Mutating a minibinder against a bacterial DUF5615 protein

The binder covers a mixed surface on a bacterial DUF5615 domain-containing protein: a helix rich in leucine and small residues, bordered by strands and loops that carry several arginines. Every structure and outcome here is a computed prediction, and no binding has been measured.

Target sequence: MKILIDMNLSPDWVKVFEKYDIEAVHWCNIGSPCEKDTVIMEWARDNKYIVFTHDLDFGSLLAATGMETPSVIQVRTQNILPTSIENLVIFALRQFASELDSGALVTVDKAQSRVRILPIRRD

Starting binder, 90 residues: DDLREYLEEILDLIDKLEELVDRKADRFDKDFLRSELGQLKDIVEDLLDEVDGDDDDGSRFKGRSREKIMSIAEYIEDVAEEILEELESN

Folding the sequences together gives this model.
């Protein structure tokens, strides 16, 4: 499992994932801080990374393109600091690890985690 | 048509959610939820512009474009319903 951390989340998440033996990189070490979400998403797909984001745009892009990968884990919480939501994120990754390896959008809020199997909507 | 009506119904849902956030949301979450609802609204308004096609560009939305618009709309509705569930779970 490899995690690509989007620009809207702290680089400190890299050390958090390493603590749980999860490989992670932050986009600031890969490409332009102003890069388009489509480019970030294609890079993640091509390199087999799961995108970790706070942004709704990746989900909308998956719906628009019908892509089967990359998988995305999206947090929908006000507080996105690792010290506050680390356990929530790790639990969701473990709960849906199989789905995330095959292509899924996992959304996480304060109450629960949800999974959508990719591609989003075929009707 | 049915797609335009569906998009308008989603906009109505988002408007109702904005009102609910203003009355019900915890002050710690209010700005975050407003930002999310604003993003959803912007997407739906863009989809409505594509559906409404003001001139010759309307012919670009045959079949396939309609399918893509519907897929996005259904995803946006799902996200809006998730926000509603979050507001009601307090």
């Amino acid at each position: 499992m490899k995690i690509l951390i989007d620009m809207n989340l702290s680089p400190d998440w890299v050390k958090v994932f390493e603590k749980y033996d999860i490989e992670a990189v932050h986009w600031c070490n890969i490409g332009s801080p102003c890069e388009k979400d489509t480019v970030i998403m294609e890079w993640a797909r091509d390199n087999k990374y799961i995108v970790f984001t706070h942004d709704l745009d990746f989900g909308s892009l998956l719906a628009a393109t019908g892509m089967e990968t990359p998988s995305v884990i999206q947090v929908r919480t006000q507080n996105i600091l690792p010290t506050s939501i680390e356990n929530l994120v790790i639990f969701a990754l473990r709960q849906f690890a199989s789905e995330l390896d095959s292509g899924a959008l996992v959304t996480v809020d304060k109450a629960q985690s949800r999974v959508r199997i990719l591609p989003i909507r075929r009707d | 048509d049915d797609l335009r009506e569906y998009l308008e119904e989603i906009l109505d849902l988002i408007d109702k959610l904005e009102e609910l956030v203003d009355r019900k949301a915890d002050r710690f979450d209010k700005d975050f939820l407003r930002s999310e609802l604003g993003q959803l609204k912007d997407i739906v308004e863009d989809l409505l512009d594509e559906v409404d096609g003001d001139d010759d560009d309307g012919s670009r939305f045959k079949g396939r474009s309609r399918e893509k618009i519907m897929s996005i709309a259904e995803y946006i509705e799902d996200v809006a319903e998730e926000i509603l569930e979050e507001l009601e779970s307090n």

At the start, the binder's second helix sets Phe32 against the target's loop from Arg76 to Gln78, and Glu36, Gln39 and Leu40 against target Leu56. Its third helix lays Ile72 and Tyr75 on the target helix and pairs acidic side chains with target arginines. Each design is made from, and compared with, the best so far, called the incumbent.

E36P+I43A+Y75Q is expected to hurt badly. The binder can no longer be placed reliably, so its new contacts are unknown. In the incumbent, binder Glu36 forms a salt bridge with target Arg76, Ile43 grazes target Ser60, and Tyr75 lies against target Gly59, Ser60, Ala63, Leu105, Arg116 and Ile120. Proline can distort a helix and glutamine lacks tyrosine's broad ring, but the effects cannot be separated here.

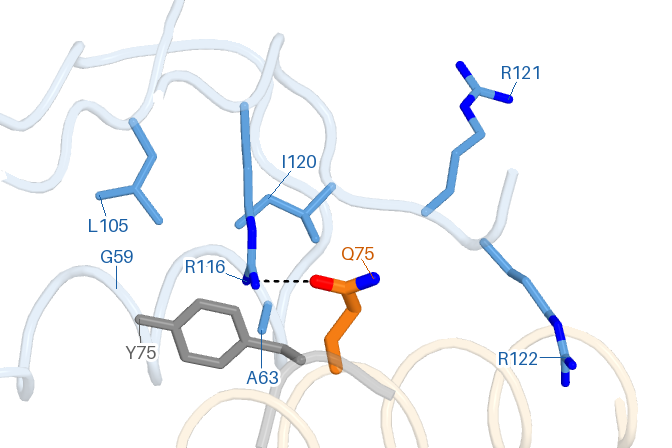
Binder Y75Q near target Gly59, Ala63, Leu105 and Arg116, with the old side chain gray, the new one orange and target residues blue. Each close-up shows one of several predicted models, with close polar atoms joined by dashes; only those that persist from model to model count as bonds in the text.

Y75L alone is computed to be strongly unfavorable, again leaving the binder's placement uncertain. Leucine is hydrophobic but shorter and branched, which suggests that the patch around target Gly59 needs the reach and flat face of a ring.

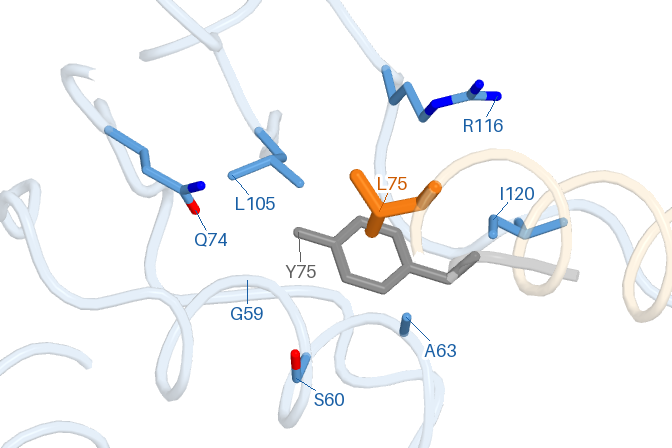
Binder Y75L near target Gly59, Ser60, Ala63 and Leu105.

The calculation strongly favors I72G. Binder Ile72 rests on target Ala63 and Ala64, which glycine hardly reaches. Elsewhere, binder Gln39 gains a hydrogen bond to the backbone of target Leu56, and Ile43 settles on target Leu56 and Ser60, although binder Glu85 and Glu86 lose salt bridges and Tyr75 leaves target Ile120. Removing bulk probably lets the helices seat better. This design becomes the incumbent.

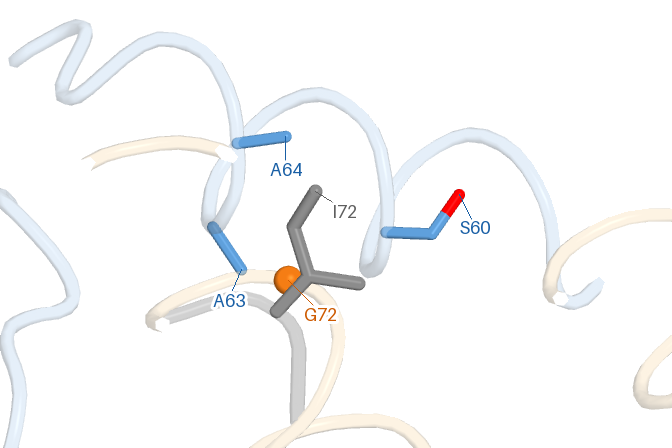
Binder I72G opposite target Ser60, Ala63 and Ala64.

E67D+K68Q+G72A is expected to help. Binder Asp67 forms a salt bridge with target Arg122, which the glutamate only brushes, and binder Ser71 also meets that arginine. Binder Gln68 gives up the lysine's contact with target Thr65 but hydrogen-bonds to the backbone of target Ala64, while Ala72 restores packing on the same alanine. Any of these could contribute, and all three mutations are carried forward.

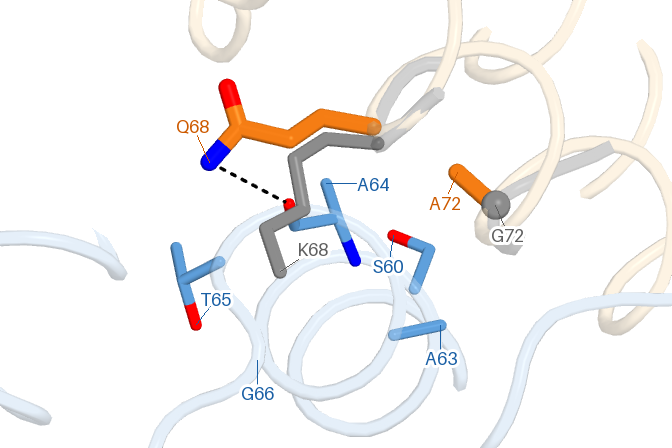
Binder K68Q+G72A beside target Ala63, Ala64 and Thr65.

D29Y+I43K is heavily disfavored by the calculation. Binder residue 29 trades a hydrogen bond with target Gln78 for packing against target Lys110. Binder Lys43 keeps the isoleucine's contact with target Ser60 and pairs with target Asp57, but binder Arg60 loses its own salt bridge to that aspartate. A new ion pair may merely displace an existing one.

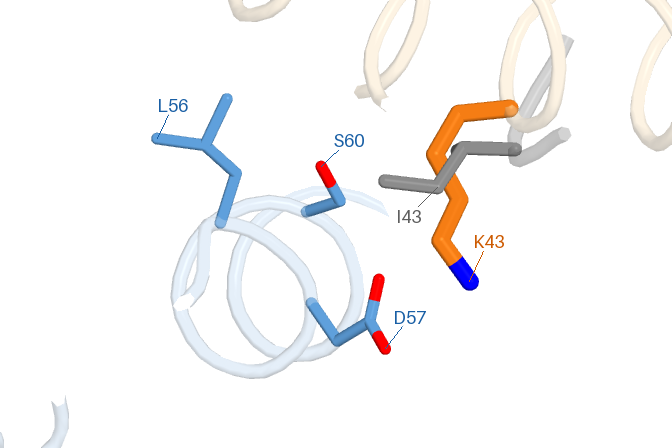
Binder I43K near target Leu56, Asp57 and Ser60.

A72R+E85L is computed to be very unfavorable. Where binder Ala72 simply touches target Ala64, arginine adds a salt bridge to target Asp57 and a hydrogen bond to target Ser60. Yet binder Phe32, Ile43 and Arg60 each lose packing. Binder position 85 has no stable contact in either form, so crowding at 72 is the likelier cause.

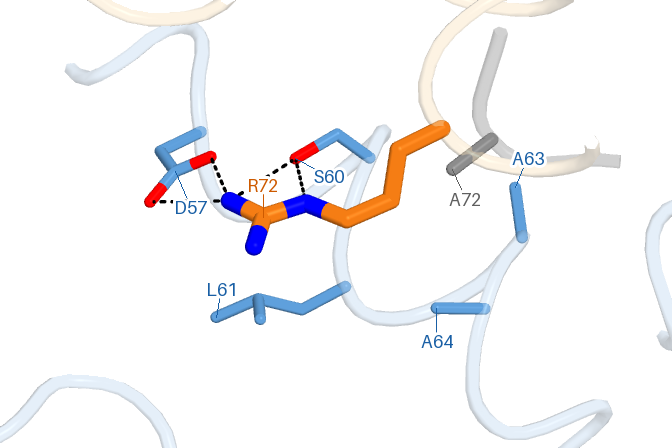
Binder A72R near target Asp57, Ser60 and Ala64.

F32S+Q39Y is expected to hurt a great deal. Binder Phe32 spans target His54, Arg76, Thr77 and Gln78, whereas serine holds only Gln78, hydrogen-bonding to its backbone. Binder Tyr39 shifts to target Asp55, abandoning the glutamine's hydrogen bond and packing with target Leu56. Either loss could matter.

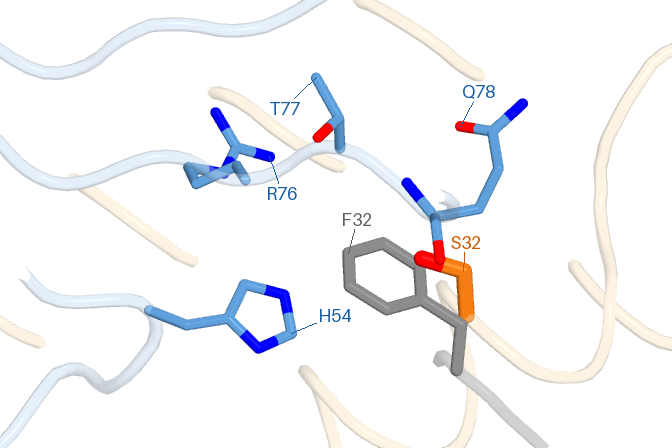
Binder F32S beside target His54, Arg76, Thr77 and Gln78.

The calculation disfavors R64E+E85S. Binder residue 64 only skims target Ala64 and Thr65 before and after, and binder residue 85 still has no lasting partner. The contacts do not explain this result.

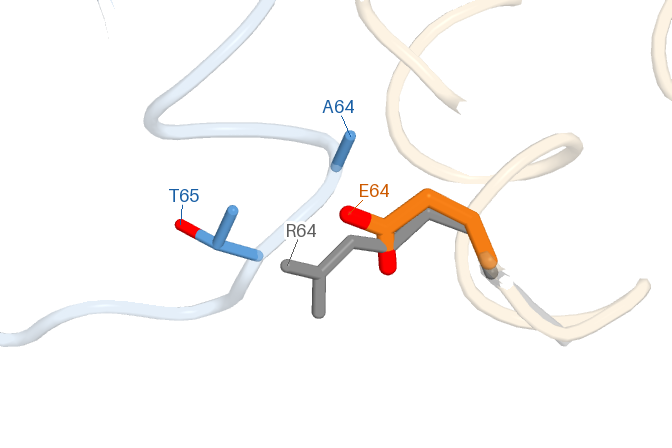
Binder R64E near target Ala64 and Thr65.

F32Y+I43L+R60I is computed to be unfavorable. Binder Leu43 adds packing on target Leu56, but Glu36 loses it, and binder Tyr32 lacks the phenylalanine's contact with target His54. Binder Ile60 still lies against target Asp57 and Leu61 but cannot keep the arginine's salt bridge, a plausible cost beside a charged target residue.

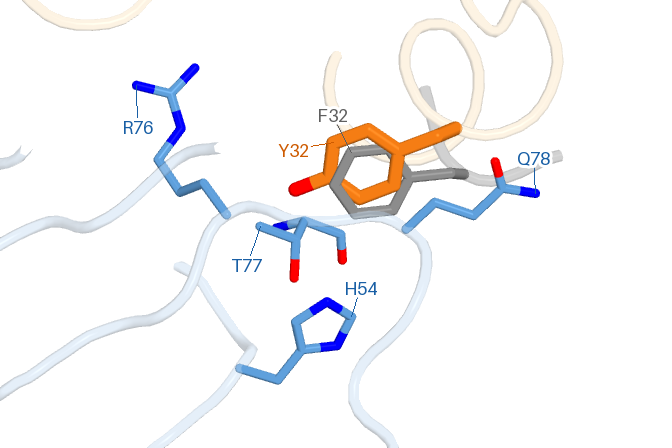
Binder F32Y beside target His54, Arg76, Thr77 and Gln78.

On its own, Q39M is expected to hurt. Methionine keeps the packing against target Leu56 but has no amide to donate a hydrogen bond to its backbone. Other contacts come and go, but the comparison suggests that this polar link is worth keeping.

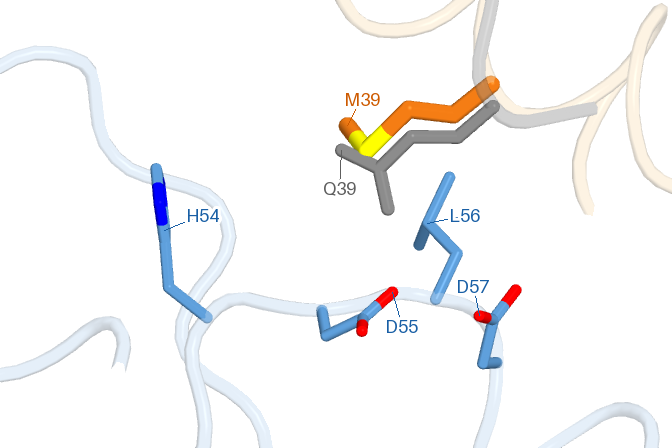
Binder Q39M near target Asp55, Leu56 and Asp57.

F32L+R64F is favored by the calculation. Binder Phe64 rests on target Ala64 and Thr65, which the arginine scarcely meets, and their methyl groups plausibly suit a nonpolar ring. Binder Leu32 keeps target Arg76 and Thr77 while releasing His54 and Gln78. Binder Glu36, Ile43 and Tyr75 gain packing, whereas Arg60 and Phe61 lose some and Gln68 loses its hydrogen bond. Neither mutation can be credited alone, and both enter the incumbent.

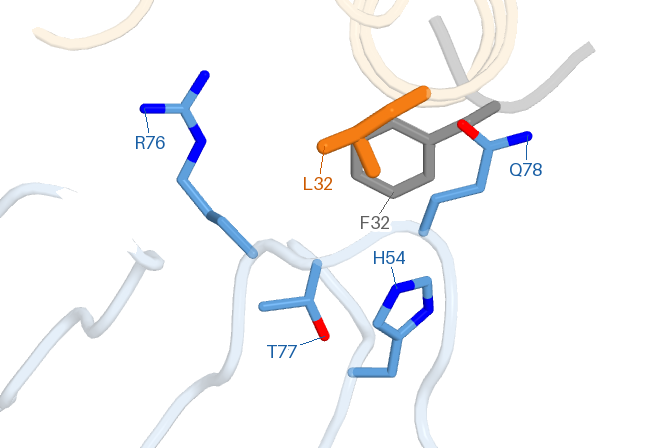
Binder F32L beside target His54, Arg76, Thr77 and Gln78.

D31Q+R60F+E86D is computed to be unfavorable. Binder residue 31 stays at the fringe of target Gln78. Binder Asp86 adds a salt bridge to target Arg114 but remains near the like charge of target Asp109. Binder Phe60 spreads over target Asp37, Asp57 and Leu61 at the price of the arginine's salt bridge, and a nonpolar ring is probably a poor partner for those acids.

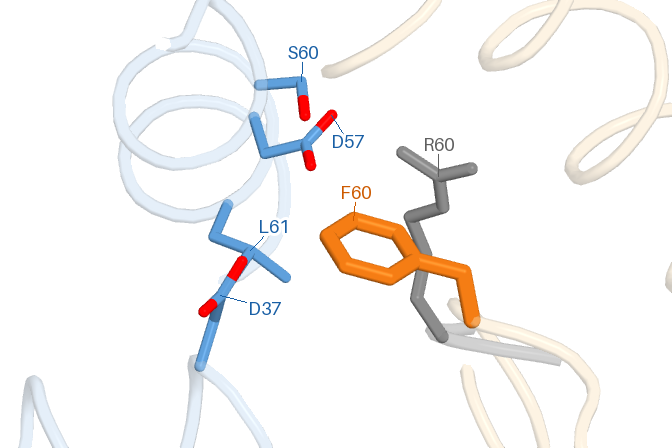
Binder R60F near target Asp37, Asp57 and Leu61.

D57E+M70A+E74H is expected to make little difference. Binder residue 57, previously without a steady partner, gains a hydrogen bond from its backbone to target Lys36. Binder Ala70 largely loses the methionine's contact with target Arg122, while His74 leans on that arginine as the glutamate does. These changes may be minor or may cancel, and the incumbent stays.

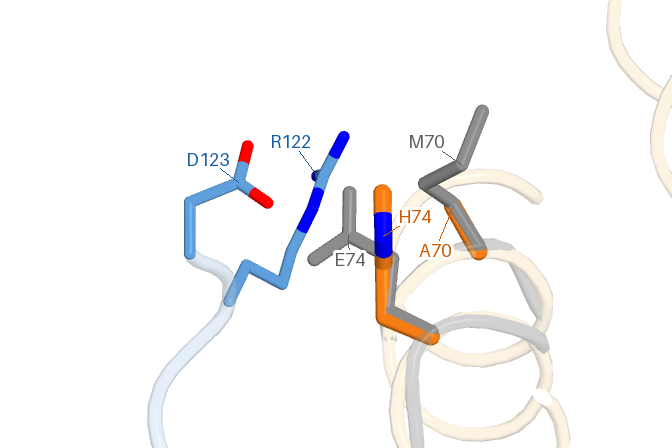
Binder M70A+E74H near target Arg122 and Asp123.

The calculation is essentially indifferent to D55G+S71N+Y75F. Binder Phe75 covers the same target residues as tyrosine, suggesting that the ring matters more than the hydroxyl. Binder Asn71 adds a hydrogen bond to target Arg122 and packing on target Ala64, while binder residue 55 has no persistent contact either way. The mutations are not kept.

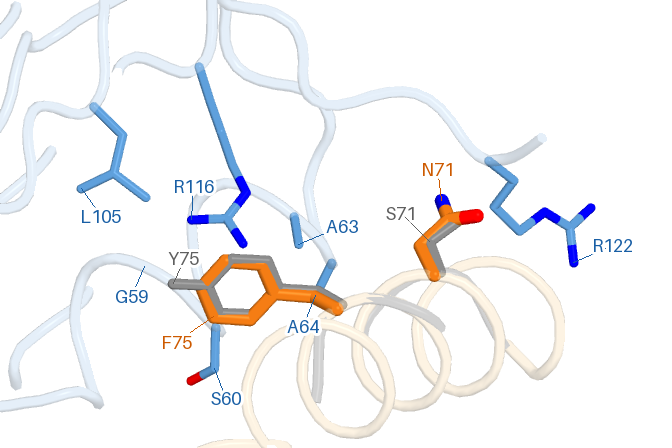
Binder S71N+Y75F near target Gly59, Ala63, Ala64, Leu105 and Arg122.

S71N by itself is computed to be about neutral. Asparagine exchanges the serine's packing on target Arg122 for a hydrogen bond and also reaches target Ala64. An exposed hydrogen bond competes with water, which may explain why it brings no clear gain. The incumbent is unchanged.

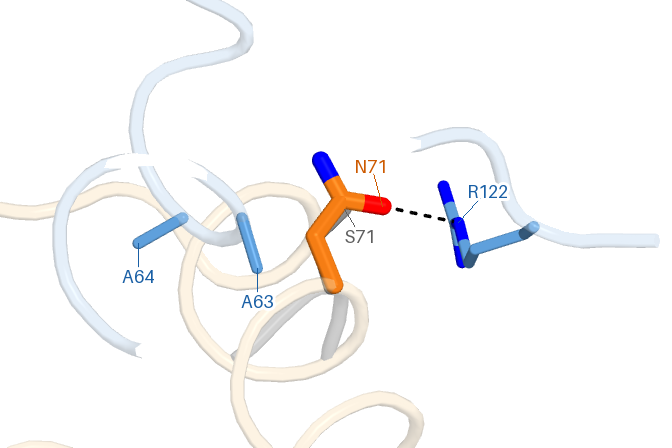
Binder S71N near target Ala63, Ala64 and Arg122.

S35W+E74H is expected neither to help nor to hurt appreciably. Binder Trp35 reaches target His54 and Asp55, where serine has no regular contact, and binder His74 preserves the packing on target Arg122. The added contact brings no evident advantage, and the design is not adopted.

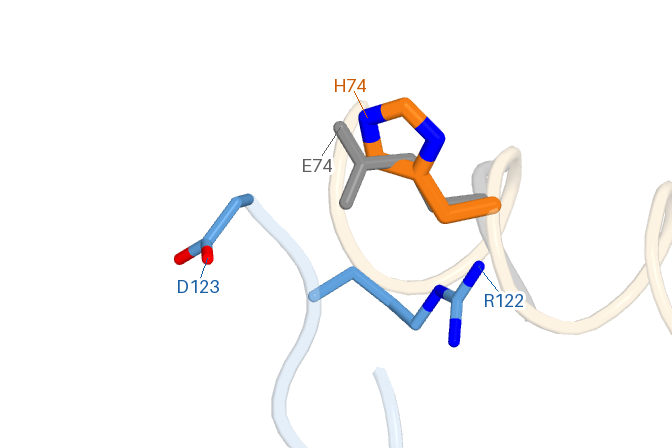
Binder E74H beside target Arg122 and Asp123.

The best design overall is F32L+R64F+E67D+K68Q+I72A relative to the start. The calculation strongly favors it over the starting binder and predicts its interface with confidence.

Final sequence: DDLREYLEEILDLIDKLEELVDRKADRFDKDLLRSELGQLKDIVEDLLDEVDGDDDDGSRFKGFSRDQIMSAAEYIEDVAEEILEELESN

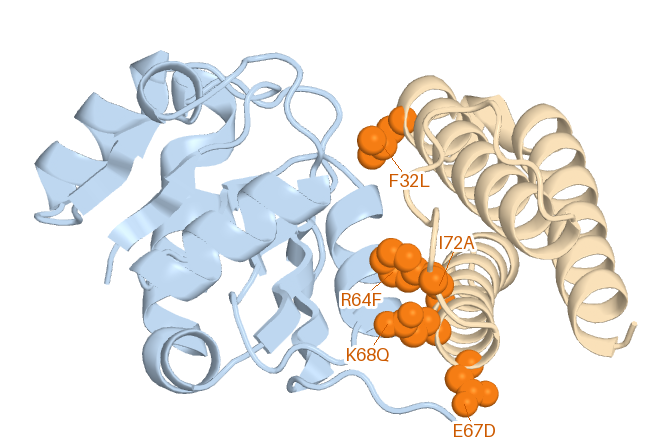
The whole final complex, with the target pale blue, the binder pale orange and side chains that differ from the start as orange spheres.

The predictions favor a binder that fits closely around the target helix. That means an aromatic ring at binder position 75, over target Gly59, Ala63 and Leu105, and a small residue, alanine or glycine, at binder position 72 opposite target Ala64. Binder Glu36, Gln39, Leu40 and Ile43 surround target Leu56, with the glutamine hydrogen-bonding to its backbone. Nonpolar binder Leu32 and Phe64, favored as a pair, cover the flanks.

Around this center, the favored design matches charges: binder Arg60 with target Asp57, and binder Glu36, Asp67, Glu82 and Glu86 with the target's arginines. Binder positions 35, 70, 71 and 74 appear tolerant of the mutations tried. The predictions argue against losing the ring at binder position 75 or the amide at 39, and against bulk at 72. Less certainly, because these mutations come in combinations, they also disfavor a nonpolar residue at binder position 60, lysine at 43, serine at 32 and proline at 36.